# Substitutions in a nanobody against a colicin D immunity domain protein

The target is a colicin D immunity protein domain-containing protein from Paenibacillus.

Target sequence: MIEIITKVETLFEAAILASNKADAKPFLSEIRSLEVSLNLTPYLRIVFNEFLAYAENASGQVKEKEHWKAAAEQSLYKLTSGLR

Starting nanobody, numbered sequentially along the chain: EVQLVESGGGLVQPGGSLTLSCAASGSISSINLMAWYRQAPGKKRELVAGIYRDGDTIYMDSVKGRFTISRDNAKNSVYLQMNSLRAEDTAVYYCAALTRIGGIRERYWGQGTLVTVSS

Here is the predicted structure of the unmutated complex.
Amino acid sequence: MIEIITKVETLFEAAILASNKADAKPFLSEIRSLEVSLNLTPYLRIVFNEFLAYAENASGQVKEKEHWKAAAEQSLYKLTSGLR
Amino acid sequence: EVQLVESGGGLVQPGGSLTLSCAASGSISSINLMAWYRQAPGKKRELVAGIYRDGDTIYMDSVKGRFTISRDNAKNSVYLQMNSLRAEDTAVYYCAALTRIGGIRERYWGQGTLVTVSS
Repeated sequence: MIEIITKVETLFEAAILASNKADAKPFLSEIRSLEVSLNLTPYLRIVFNEFLAYAENASGQVKEKEHWKAAAEQSLYKLTSGLR
Repeated sequence: EVQLVESGGGLVQPGGSLTLSCAASGSISSINLMAWYRQAPGKKRELVAGIYRDGDTIYMDSVKGRFTISRDNAKNSVYLQMNSLRAEDTAVYYCAALTRIGGIRERYWGQGTLVTVSS
């Protein structure tokens, strides 16, 4: 579990650092593919979907990047706390 | 605490190859990721490649097929083989280690090694 969490965190950071949304997309897609490995409860699946939506909004050169990045980080914290 | 020592940077012509090395020491048992980042002048630091504890790898798209990250667990070292180098690969390359202990995430950086791709 901790190694899958590390992968999600690393891919999120890579997506945020990517210069545009097209370059971020492969990282976000890989996070989506990890969903099955997380064995999410119904609640945590909602949190996971919110995280990915916020991470996509934060990717690339966007006006409110820090807002969406903070939203994504908050959802990620909820997710990782629930997975223990 | 983790210490990282990079080597292998230099000047190379377009199309050339270099191998970067990073040796880790200290409290290395908690390392979950060893990675290479790079920073070109006037740009933000970006992930280039990483290798997880379980052996899975990650690459930025622009380096896939050209760069290969590998690990030697006996030497606690990671390597970045860089082939088909281009001018846009010019940057300072940093080795990084990500640890996680009791839910606390820490990141350690090497000193950086300069790679210049120029004719």

All structures and outcomes described here are computed predictions, not laboratory measurements.

## R100S

Q: True or false: with R100S in CDR3, the nanobody is predicted to bind less well than the starting design.

A: True, predicted binding is weaker. The binder's R100 rests against target I2 and forms a salt bridge with target E9. The serine design cannot be placed reliably, but such a short side chain probably replaces neither contact. We keep the starting design.

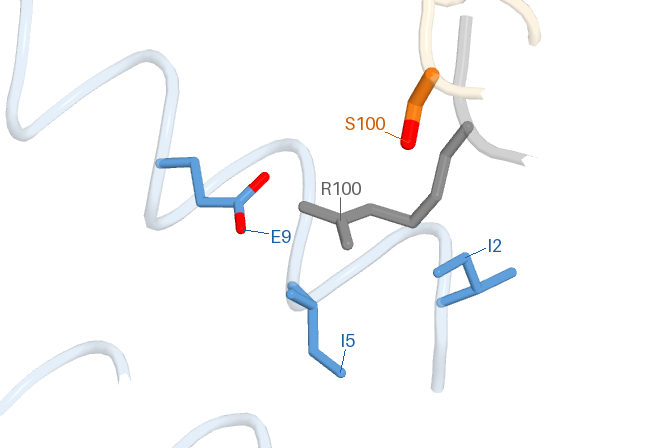
R100S near target I2, I5 and E9, with the old side chain in gray, the new one in orange and target residues in blue. Each close-up shows one of several predicted models, with close polar atoms joined by dashes; some don't hold up in repeat predictions, and the text doesn't count them.

## D56S+R107L

Q: Suppose we introduce D56S+R107L. What happens to binding?

A: Predicted binding decreases. In CDR2, the binder's D56 lies against target K7 and pairs with its charge, while R107 in CDR3 pairs with target E13. Neither neutral replacement can form a salt bridge, but with two substitutions and no dependable structure, we cannot assign the loss to either. Both are dropped.

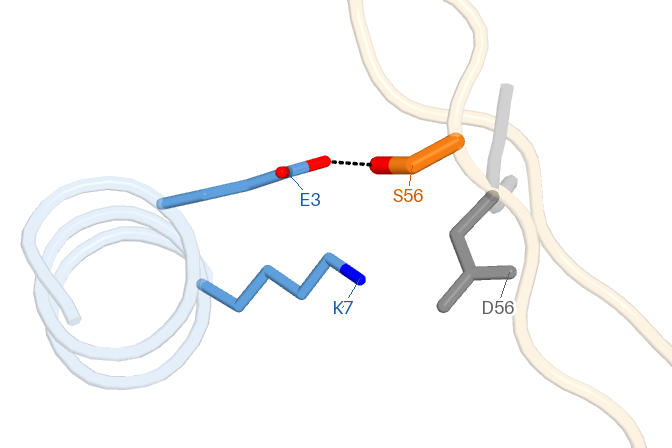
D56S with target E3 and K7.

## R53Y+R107G

Q: What is the predicted effect of R53Y+R107G on binding?

A: Decline. The binder's R53, in CDR2, touches target E3, and its R107 pairs with target E13. Removing two positive charges opposite these acidic residues may hurt, as may the flexibility of glycine. The new binding geometry is uncertain, and the starting design stays.

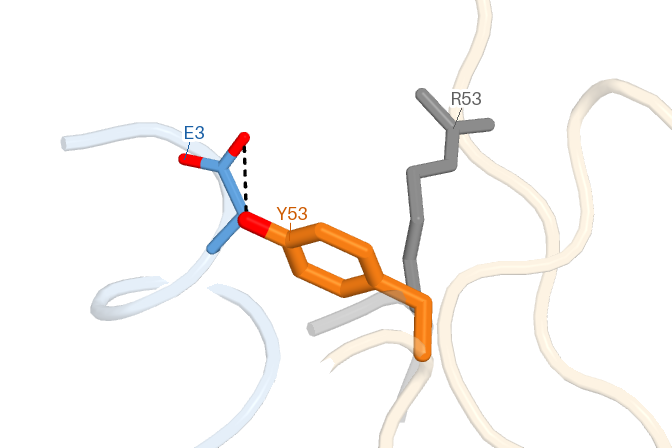
R53Y beside target E3.

## I58W

Q: True or false: I58W weakens predicted binding.

A: True, it does. The binder's I58, in CDR2, nestles against the hydrophobic target residues L11 and F27. Tryptophan is also hydrophobic but much bulkier, so crowding is a reasonable guess, though there is no trustworthy structure to check. Isoleucine stays.

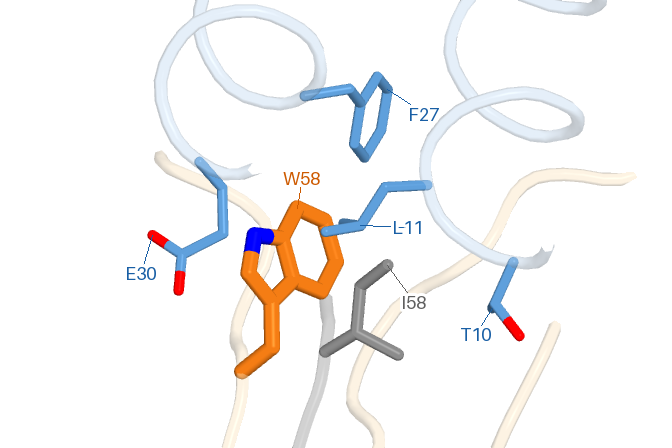
I58W among target T10, L11, F27 and E30.

## I58V

Q: What happens to binding if we introduce I58V?

A: Predicted binding stays about the same. Valine, one carbon shorter than isoleucine, still meets target F27 but no longer reaches L11. This patch apparently tolerates a slightly smaller branched side chain. With no clear gain, the start remains the best design so far.

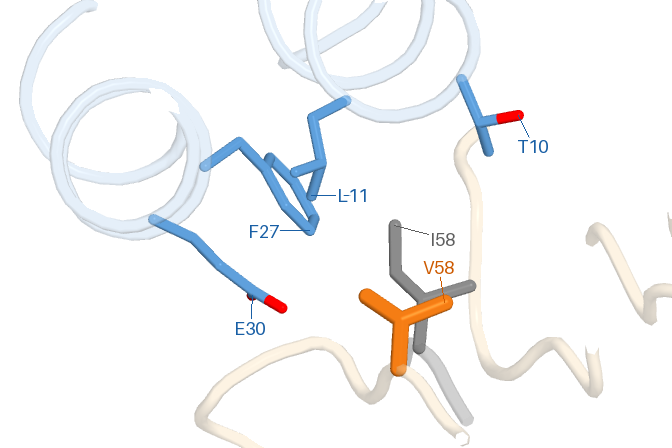
I58V among target T10, L11, F27 and E30.

## R100L

Q: Which word describes the predicted binding consequence of R100L?

A: Decline. Leucine could in principle take over arginine's contact with target I2, though not its salt bridge with target E9. The model finds no convincing placement, which suggests that hydrophobic character alone does not compensate in this design. We set it aside.

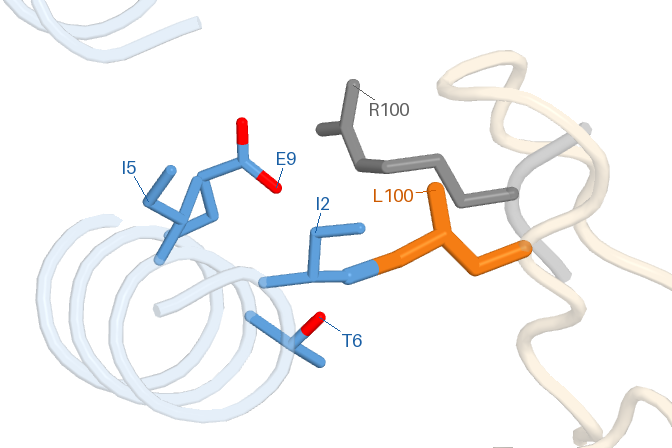
R100L with target I2, I5, T6 and E9.

## D54F

Q: True or false: with D54F, the nanobody is expected to bind less well than the best design so far.

A: True, expected binding drops. The binder's D54, in CDR2, forms a salt bridge with target K7 while sitting near the like charge of target E3. Phenylalanine removes both attraction and repulsion, and its contacts are unresolved. The attraction may matter more, or the ring may fit poorly. Aspartate stays.

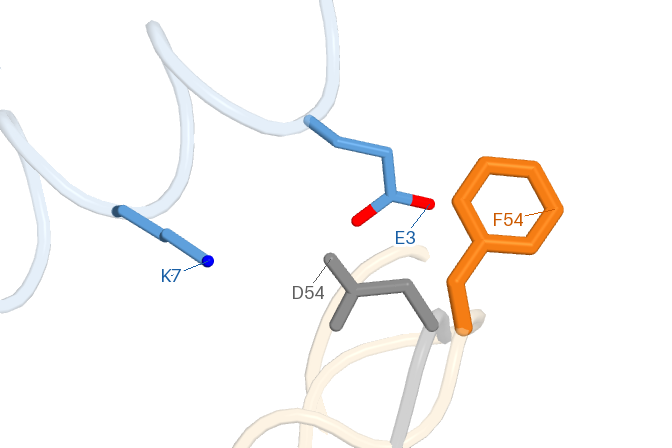
D54F with target E3 and K7.

## N32L

Q: Say we introduce N32L in CDR1. How does binding respond?

A: Predicted binding increases greatly. The binder's N32 only grazes target I2 and T6, whereas leucine settles against I2. A nonpolar side chain probably suits that isoleucine better than a polar amide does. Elsewhere, binder R53 gains a salt bridge with target E3, although binder D56 comes near the like charge of target E30. We carry N32L forward.

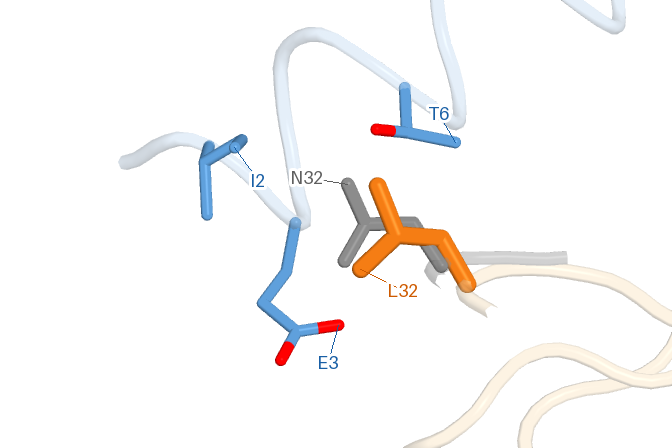
N32L with target I2, E3 and T6.

## L32H+Y52Q

Q: What does L32H+Y52Q do to predicted binding?

A: Decline, and a large one. The binder's L32 contacts target I2, and its Y52, in CDR2, lies across target T6, K7 and T10. The new design has no reliable placement. Both replacements are more polar and may pack less well, but their effects cannot be separated. The N32L design remains our reference.

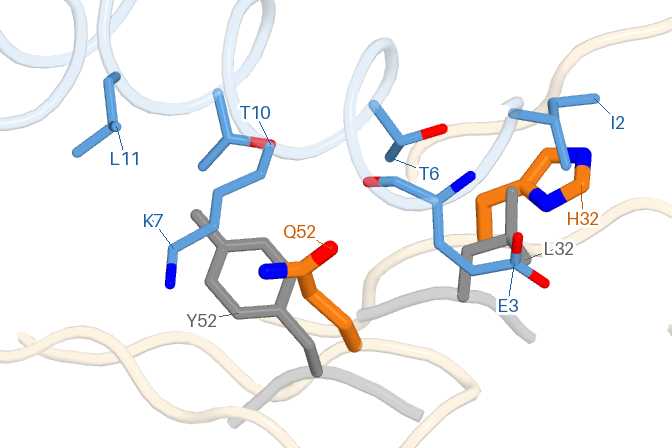
L32H+Y52Q with target I2, E3, T6, K7, T10 and L11.

## Y52E

Q: True or false: Y52E falls short of the best design so far in predicted binding.

A: True, by a wide margin. Glutamate replaces the ring that covers target T6, K7 and T10. We might imagine it pairing with K7, but no credible complex emerges. This stretch of helix seems to prefer a broad aromatic surface, so we retain tyrosine.

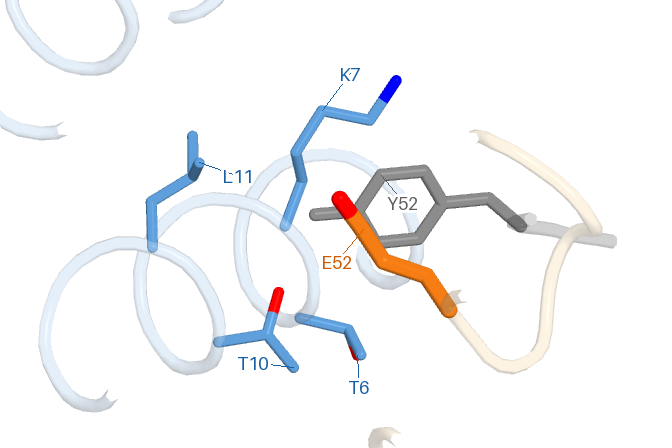
Y52E with target T6, K7, T10 and L11.

## L98N+R100Y

Q: Suppose we introduce L98N+R100Y in CDR3. What happens to binding?

A: Predicted binding rises sharply. The binder's L98 only brushes target T6 and T10, and N98 makes no lasting contact. Binder Y100 keeps arginine's contact with target I2, giving up the salt bridge with target E9 but also escaping the like charge of target R84.

The wider interface shifts too. Binder Y37, E46 and I58 gain contacts with target E13, L17 and T10, respectively, while binder L47, D56 and D61 stop packing against target A14, K7 and P26. Arginine at position 100 is evidently dispensable here, but neither substitution can take sole credit. Both join N32L in the best design so far.

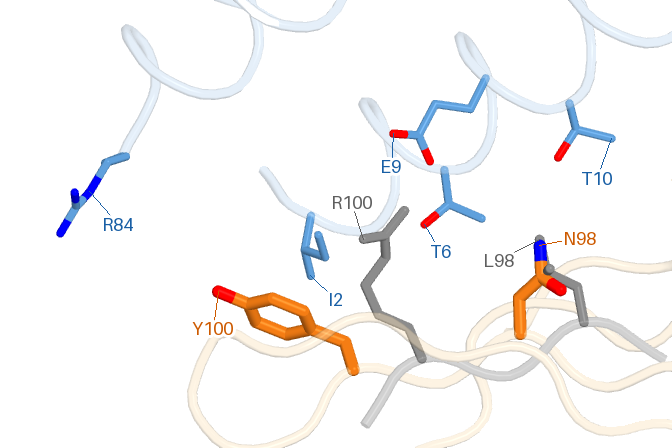
L98N+R100Y with target I2, T6, E9, T10 and R84.

## Y52F+R107K

Q: What verdict sums up the predicted effect of Y52F+R107K?

A: Improvement. The binder's F52 covers target T6, K7 and T10 as tyrosine does, suggesting that the hydroxyl is unnecessary. Binder K107 loses arginine's salt bridge with target E13 and finds no steady partner. Meanwhile, binder L47 and D56 regain their packing against target A14 and K7. We cannot tell which substitution helps, and both are kept.

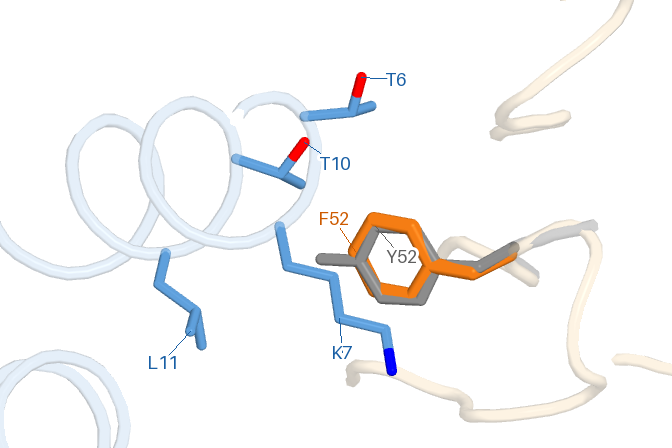
Y52F with target T6, K7, T10 and L11.

## S30G

Q: True or false: S30G costs the nanobody some predicted binding.

A: False; it is predicted to bind about as well. Neither serine nor glycine at this CDR1 position holds a contact with the target, which probably explains the indifference. S30G is not carried forward.

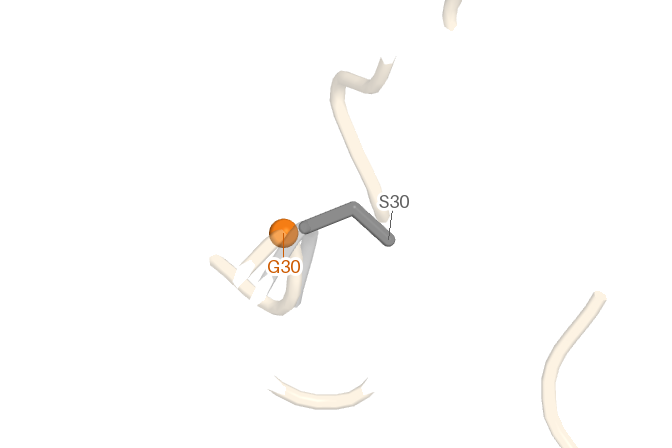
S30G, with no target residue close enough to draw.

## D56T+I58R

Q: If we introduce D56T+I58R, where does binding go?

A: Predicted binding falls steeply. Threonine removes the charge that binder D56 holds near target E30, but also its salt bridge with target K7. Arginine puts a charge where binder I58 meets target T10, L11 and F27, a largely nonpolar patch. Either change could be costly, and the model cannot settle on a complex. We keep neither.

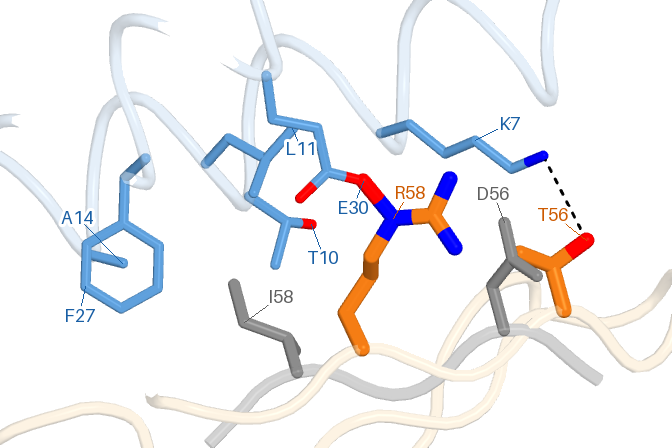
D56T+I58R with target K7, T10, L11, A14, F27 and E30.

## L33F+R105K

Q: How does L33F+R105K affect predicted binding?

A: Decline. In CDR1, binder F33 touches target T10 just as leucine does. In the best design so far, the binder's CDR3 residue R105 leans on target I2 and pairs with E9; lysine preserves only the salt bridge. Binder L47 also loses target A14. Reduced packing may explain the result, though neither substitution is tested alone. Both are dropped.

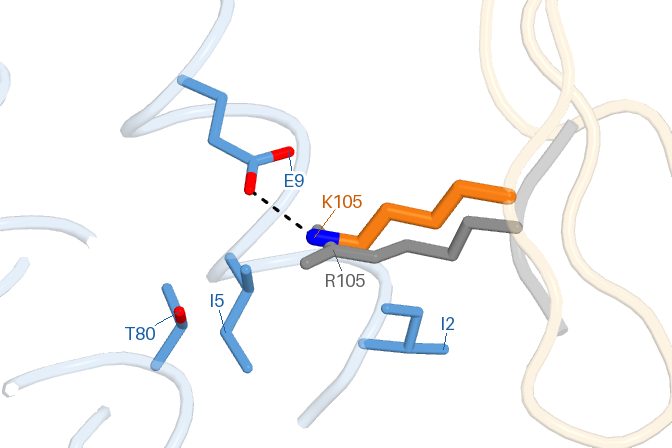
R105K with target I2, I5, E9 and T80.

## I104L

Q: True or false: with I104L, predicted binding no longer matches the best design so far.

A: False; predicted binding is essentially unchanged. Although this position lies in CDR3, neither isoleucine nor leucine engages the target consistently, so there is presumably little to gain or lose. Isoleucine stays.

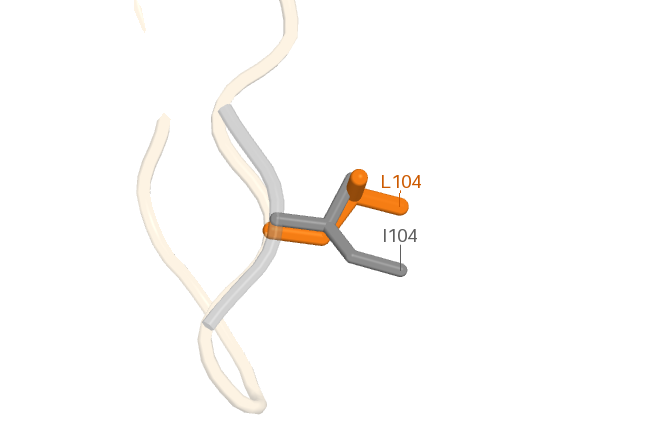
I104L, with no target residue near enough to show.

## I58W+R105L

Q: Suppose we introduce I58W+R105L. What happens to binding?

A: Predicted binding decreases greatly. Tryptophan may crowd target T10, L11 and F27, where isoleucine fits, and leucine cannot reproduce binder R105's salt bridge with target E9. No dependable structure confirms either idea. I58W is also unfavorable alone in the starting design, but the share due to R105L is unknown. Neither is kept.

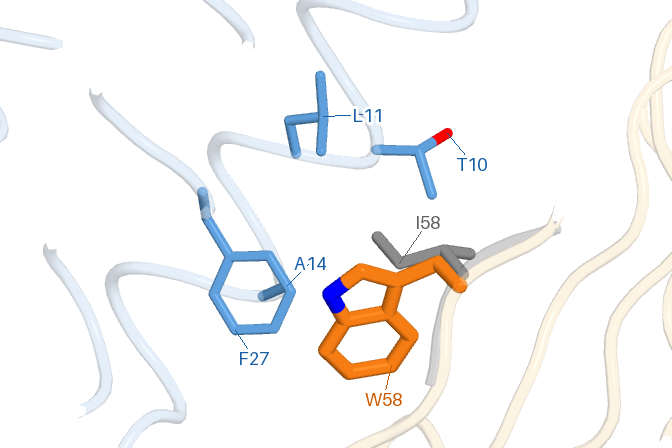
I58W laid onto the earlier design's pose, with target T10, L11, A14 and F27.

## What the target wants from a binder

The best design overall carries N32L+Y52F+L98N+R100Y+R107K. Its interface is modelled with confidence, and it is predicted to bind far better than the start.

Final sequence: EVQLVESGGGLVQPGGSLTLSCAASGSISSILLMAWYRQAPGKKRELVAGIFRDGDTIYMDSVKGRFTISRDNAKNSVYLQMNSLRAEDTAVYYCAANTYIGGIREKYWGQGTLVTVSS

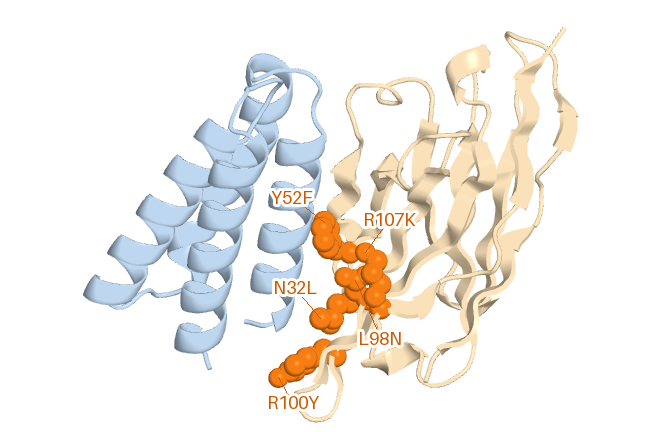
The final complex, with the target in pale blue, the binder in pale orange and side chains that differ from the start as orange spheres.

The predictions favor nonpolar side chains along the target's helical face. Target I2 is met by binder L32, Y100 and R105, with leucine at position 32 the clearest individual gain. Binder position 52 suits an aromatic ring across target T6, K7 and T10, and binder L33 also touches T10. Position 58 suits a compact branched residue, isoleucine or valine, against target F27. The binder's framework extends the interface, with Y37 hydrogen-bonding to target E13, and E46, L47 and M60 covering target A14 and L17.

Around this packing, the predictions favor complementary charges: binder R53 opposite target E3, binder D54 and D56 opposite target K7, and binder R105 opposite target E9. Not every salt bridge is needed, since the best design does without those from binder positions 100 and 107.

They disfavor tryptophan at binder position 58, glutamate at 52, phenylalanine at 54, and serine or leucine at 100. Histidine at 32, glutamine at 52, arginine at 58 and the replacements tried at 33, 53, 56 and 105 also call for caution, though that evidence comes only from paired substitutions.